A nanobody against a TIGR02301 family protein

The starting design was a nanobody (VHH) modelled against a helical surface of a TIGR02301 family protein from Hyphomonadaceae, which it met mainly through CDR2 and CDR3. All structures and outcomes described here were computed, and none was measured in the laboratory.

Target sequence: MIRTSANTLRYAAVAIAFSISAVGAANGQEFRTTRQYQSTLTDLSRVLGQIHAMRVVCNGTDDQTWRDYMLNMLDVEAPSSGYLRSRLIDSFNRAYLDTQRDVSGCDASTTERETELFARGRTLSENLSLMAAGETP

Starting nanobody: EVQLLESGGGEVQPGGSLRLSCAASGFTFSDYAMSWYRQAPGKQREWVSVIFTSGSADYAESVKGRFTISRDNAKNTLYLQMSSLRAEDTAVYYCAKQPGLFSGGEEYWGQGTLVTVKP

Here is the predicted structure of the unmutated complex.
Amino acid sequence: MIRTSANTLRYAAVAIAFSISAVGAANGQEFRTTRQYQSTLTDLSRVLGQIHAMRVVCNGTDDQTWRDYMLNMLDVEAPSSGYLRSRLIDSFNRAYLDTQRDVSGCDASTTERETELFARGRTLSENLSLMAAGETP
Amino acid sequence: EVQLLESGGGEVQPGGSLRLSCAASGFTFSDYAMSWYRQAPGKQREWVSVIFTSGSADYAESVKGRFTISRDNAKNTLYLQMSSLRAEDTAVYYCAKQPGLFSGGEEYWGQGTLVTVKP
């Protein structure tokens, strides 16, 4: 069971945006099968893996905030076994392992990189929301 | 309890081949990415290769083209086929269960198997 923390509050803002975009589409779910939507999910999974690695480096292995977000997203966007689910899982895991090997410690450059990744993640989630609503990002 | 038991190490001439095995138990093997690491005397442990649950694999630049990672999920076994071995490949090789999306926390390691490439 994950305890609530200040990191959870920042996570919740990003998580709320993703959850709303994934569930709120009224025009059916055809958008989920488009190459663009699935590619955007894959990019977001990569960003989440990168963020998770950096959070673990800075806060220790008890920080599971972004892994938990990814698990929730996976259950919403790719609940059934198949190509998409495997692709998203691999994207997260590859990004996590690559970043973990790349980042040697927690300093100002790590914090700046994390901020850039949050901004990228927000952009990707906004694009998913637009596609779910039938709009072009 | 997670257990990882490496085998297949030994002495080999430069240019030779070895196949390492890692028997895994205590977890659902097919759900996890698995890695090989190695540690030469007096050096830090370094990543060698990873195989993901989809079967896709990545390699450290120093071993690309010479090493092949594979897995047999029915036998809960990870493999590393090593060929064109060089003196710098001499190390203790470790099998590792990777942390990731379905396993929060730290990596788990075996006790290692020694590979010696004679000059």

Residues are numbered sequentially along each chain, not by an antibody scheme. In the binder's CDR2, F52 lay against target N93, R94 and L97, while S54, S56 and D58 made polar contacts with target D90 or R94. In CDR3, L101 and F102 covered a hydrophobic patch around target L71 and I89, and the loop's backbone hydrogen-bonded to target R67 and N93. Binder Q98 and P99 rested on target L97 and Y96, respectively, and framework W47 on target R101.

The first candidate carried F52D, which put aspartate in place of the CDR2 ring lying on target N93, R94 and L97. It ranked lower than the starting design. No reliable pose emerged, so its contacts were unknown, but a short, charged side chain probably could not cover the surface that the ring had.

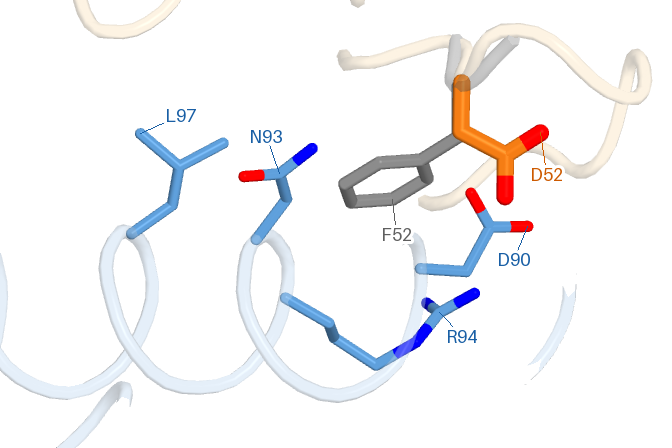
F52D is overlaid on the earlier pose near target D90, N93, R94 and L97, with the old side chain gray, the new one orange and target residues blue. Only one of the repeated predictions is pictured each time, with dashes for its possible hydrogen bonds; the description keeps to bonds found in a majority of the models.

F52P exchanged the same ring for proline. Predicted binding was far weaker, and the nanobody could not be placed with confidence. Proline offers little reach and restricts the backbone, so it may have distorted CDR2 as well as giving up the packing.

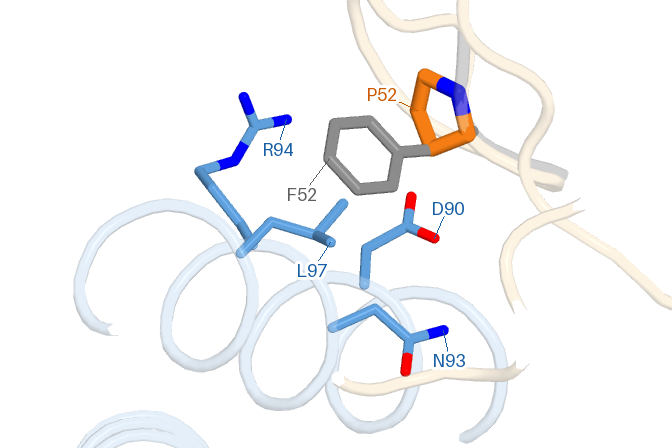
F52P is overlaid on the earlier pose beside target D90, N93, R94 and L97.

In CDR3, L101Q altered a leucine that nestled among target M70, L71, I89 and F92 while its backbone bonded to R67 and N93. This candidate ranked far lower than the start and had no dependable pose. Glutamine is roughly as large as leucine, which suggests that the trouble lay in bringing a polar amide into hydrophobic surroundings.

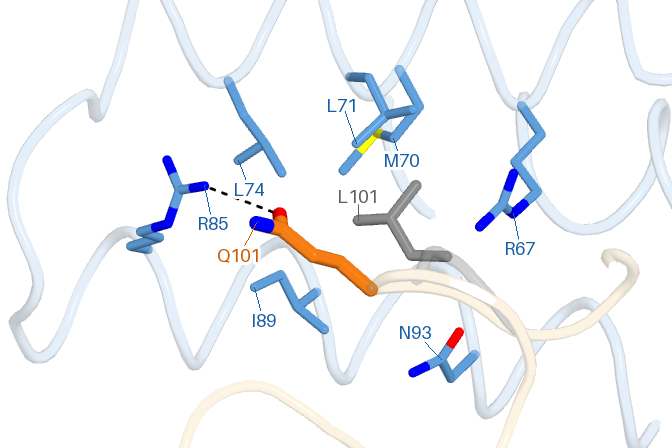
L101Q is shown with target R67, M70, L71, L74, R85, I89 and N93.

F52R replaced the phenylalanine over target N93, R94 and L97 with arginine. The result was far weaker predicted binding and an uncertain placement. Repulsion from target R94 may have contributed, but since aspartate and proline also fared badly, loss of the flat, nonpolar ring was the simpler explanation.

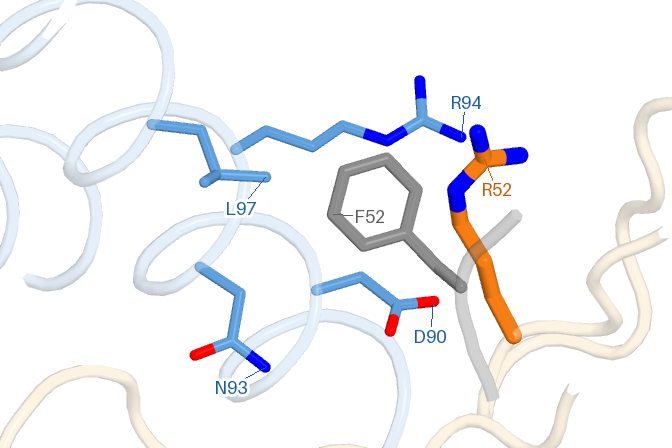
F52R is shown with target D90, N93, R94 and L97.

V50G removed a CDR2 side chain that only grazed target L97. The candidate ranked far lower, without a trustworthy pose. So slight a contact hardly explained the drop; valine may instead have supported the nanobody's own structure beneath the binding surface.

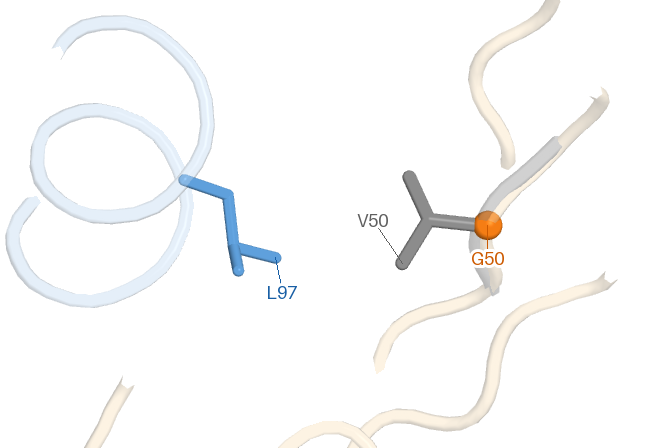
V50G is overlaid on the earlier pose next to target L97.

S103D introduced a negative charge at a CDR3 serine that lightly touched target R67. Predicted binding was about the same, and the starting design remained the best design so far. The aspartate also just brushed R67, forming no salt bridge, while packing on target L97 passed from binder F52 to V50. Merely having an opposite charge nearby apparently added little.

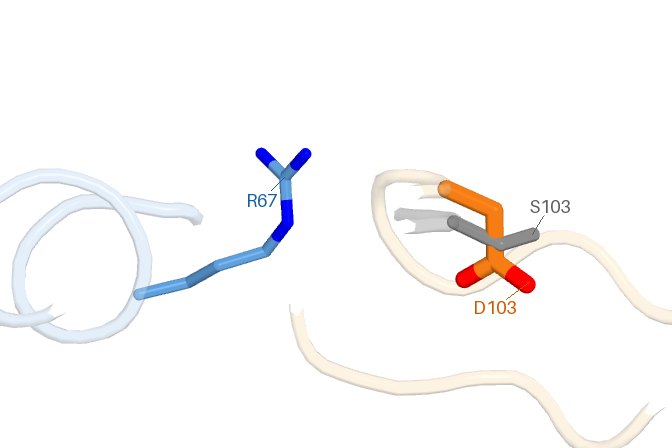
S103D is shown beside target R67.

A33F placed phenylalanine at a CDR1 position where alanine had made no consistent contact with the target. It ranked higher and became the best design so far. The new ring packed against target N93 and L97, while binder Q98 ceased to pack on L97. The larger side chain probably filled space that alanine had left empty, extending the surface already covered by binder F52.

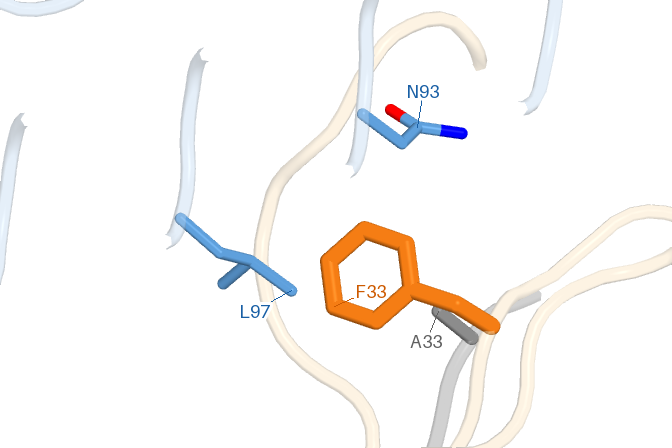
A33F is shown with target N93 and L97.

With A33F carried forward, S54H changed a CDR2 serine that hydrogen-bonded to target D90 through both backbone and side chain. Predicted binding was far weaker than for the best design so far. Histidine kept the backbone bond and leaned on D90, but the side-chain bond disappeared, as did backbone bonds from binder G100 to target R67 and from binder G104 to target Q64. The bulkier residue may have shifted the nanobody enough to disturb CDR3.

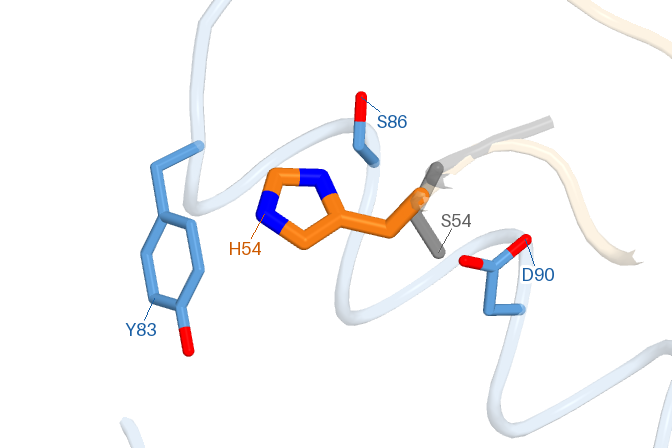
S54H is shown with target Y83, S86 and D90.

F102G took away the CDR3 ring that rested on target L71 and I89. This candidate ranked far lower, and its binding geometry was unresolved. Glycine would leave that part of the hydrophobic patch uncovered and make the loop more flexible, and either effect could have mattered.

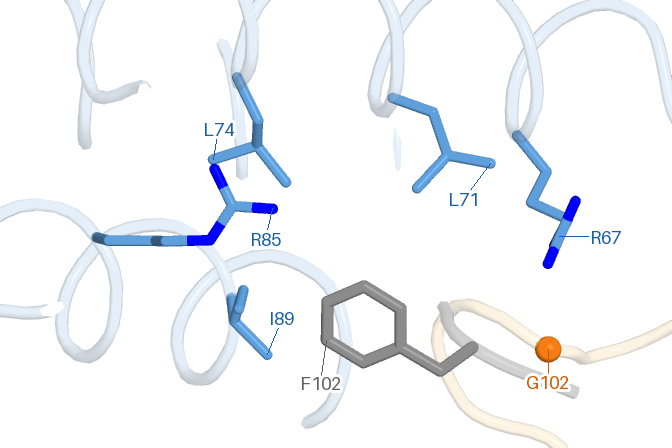
F102G is shown with target R67, L71, L74, R85 and I89.

D58S neutralized a CDR2 aspartate that formed a salt bridge with target R94 but also sat near the like charge of target D98. Predicted binding became far weaker. Serine made only glancing contact with target R94 and R101, and the backbone bond from binder G104 to target Q64 was lost. The salt bridge seemed to be worth more than any relief from repulsion.

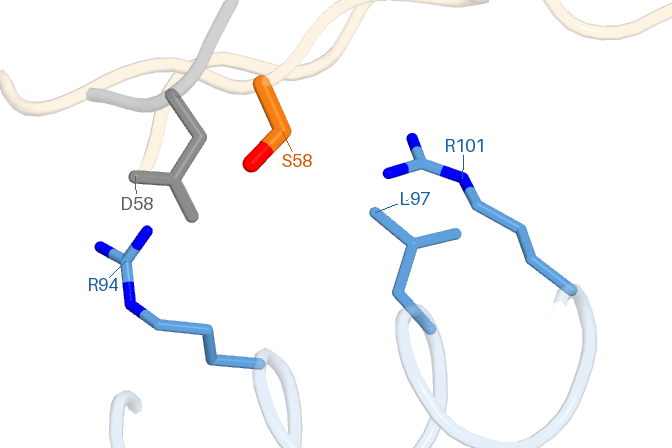
D58S is shown with target R94, L97 and R101.

F102L substituted leucine for the phenylalanine on target L71 and I89. Predicted binding was stronger, and the best design so far became A33F+F102L. Leucine only skimmed target R67, L71 and I89, and the bond from binder G104 to target Q64 was lost here too, so the contacts did not explain the gain. Taken with the glycine result, it suggested that the position needed a hydrophobic side chain but accommodated one smaller than phenylalanine more easily.

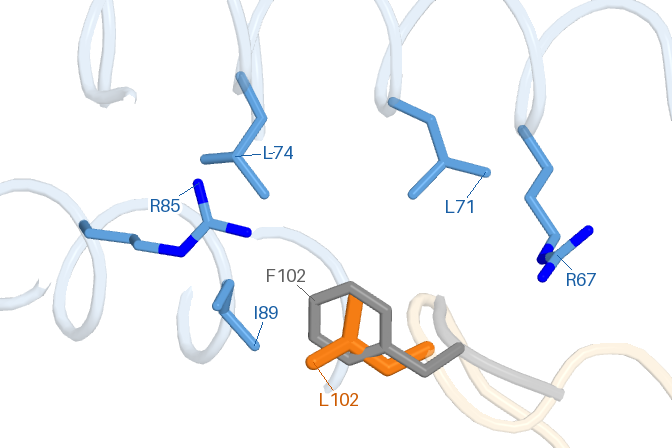
F102L is shown with target R67, L71, L74, R85 and I89.

On that background, S54P put proline in place of the serine bonded to target D90. It ranked far lower and yielded no convincing pose. Proline has neither a hydroxyl nor a backbone NH to donate a hydrogen bond. Both it and histidine thus pointed to the value of a small donor beside the D90 carboxylate.

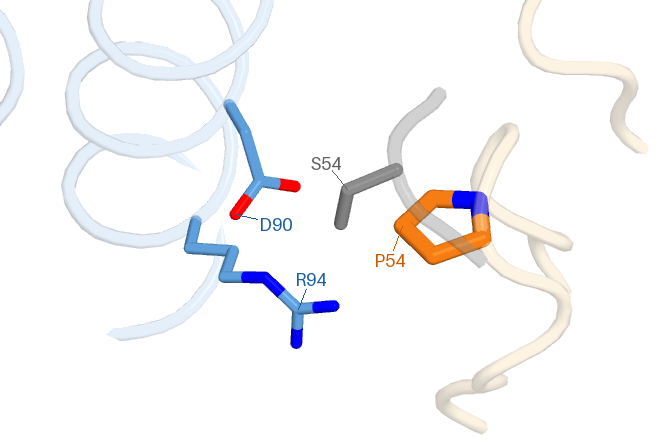
S54P is shown with target D90 and R94.

F33L swapped the CDR1 ring on target N93 and L97 for leucine. Compared with the best design so far, predicted binding was far weaker. Leucine still packed on N93 but no longer on L97. As alanine had also ranked below phenylalanine, the position appeared to reward a side chain broad enough to span both residues.

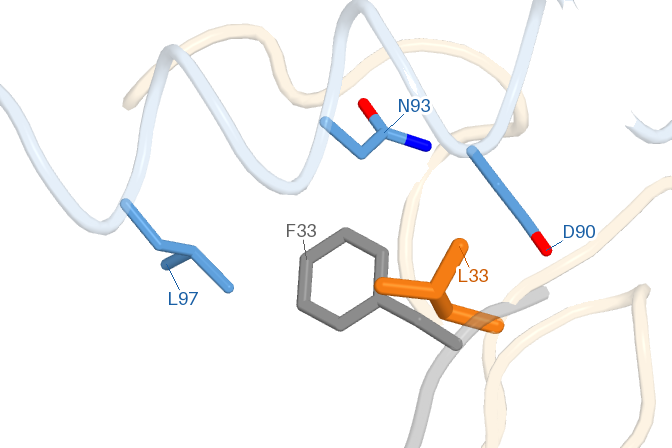
F33L is shown with target D90, N93 and L97.

G104D added an acidic side chain to a CDR3 glycine in faint contact with target R67. The candidate ranked far lower. Yet the aspartate packed against R67 and formed a salt bridge with it, while binder V50 took over from F52 on target L97. That exchange had also accompanied the neutral S103D, so the contacts left the drop unexplained. The loop may have depended on a backbone shape that glycine adopts more readily.

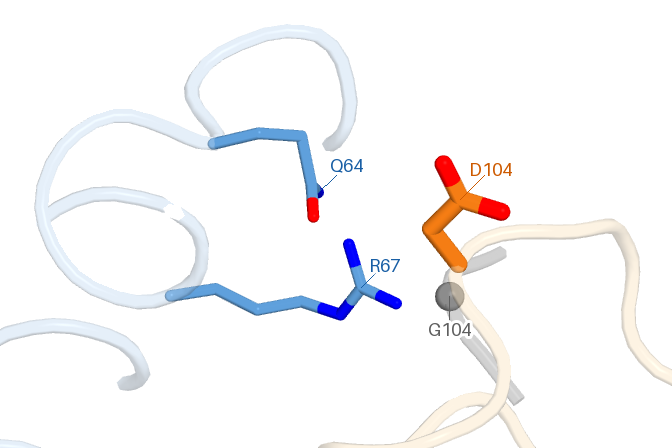
G104D is shown with target Q64 and R67.

Q98L replaced a CDR3 glutamine that by then only brushed target L97. It ranked higher than the best design so far and was kept. Leucine made no persistent target contact, so the interface offered no direct explanation. It may have improved packing within the nanobody and helped to hold CDR3 in position.

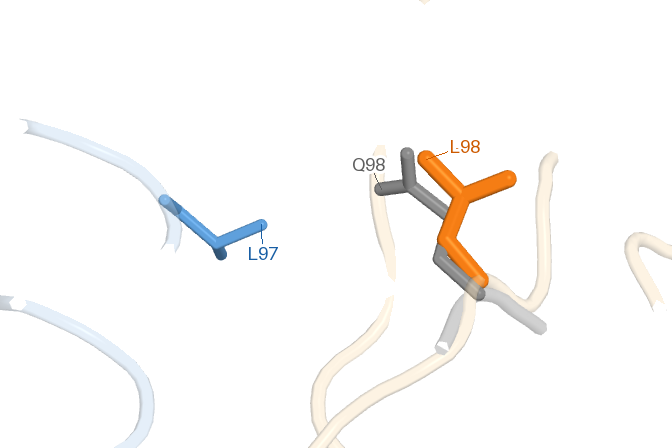
Q98L is shown beside target L97.

The best design overall was A33F+Q98L+F102L, which ranked far higher than the start and had a confidently predicted interface.

Final nanobody: EVQLLESGGGEVQPGGSLRLSCAASGFTFSDYFMSWYRQAPGKQREWVSVIFTSGSADYAESVKGRFTISRDNAKNTLYLQMSSLRAEDTAVYYCAKLPGLLSGGEEYWGQGTLVTVKP

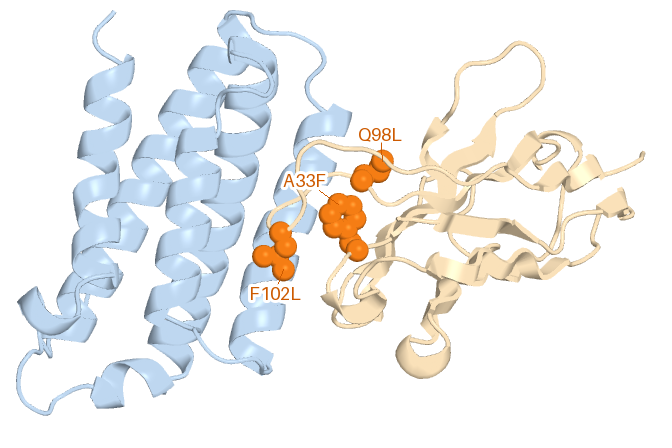
The whole final complex is shown with the target pale blue, the binder pale orange and the side chains changed by A33F+Q98L+F102L as orange spheres.

Against this target, the predictions favored a binder that covered neighboring helical surfaces with nonpolar side chains. Aromatic rings at binder positions 33 and 52 suited the area around target N93 and L97. Leucine at binder 101 suited the patch of target M70, L71, I89 and F92, with another leucine at 102 resting on I89 in the final model. Around these, the predictions favored a small hydrogen-bond donor at binder 54 for target D90 and an acid at binder 58 for target R94. The final model also showed hydrogen bonds from binder T53 to target D90, from binder S56 to target R94 and from the CDR3 backbone to target R67, along with framework W47 on target R101, though their separate contributions were untested.

Among positions with little direct contact, the predictions preferred valine at binder 50, leucine at 98 and glycine at 104, possibly because they shaped the nanobody itself. The changes to avoid were charge or proline at 52, a polar residue at 101, glycine at 50 or 102, a smaller side chain at 33, bulk or proline at 54, and loss of the acid at 58. Acids placed near target R67 brought no predicted benefit, even when a salt bridge formed.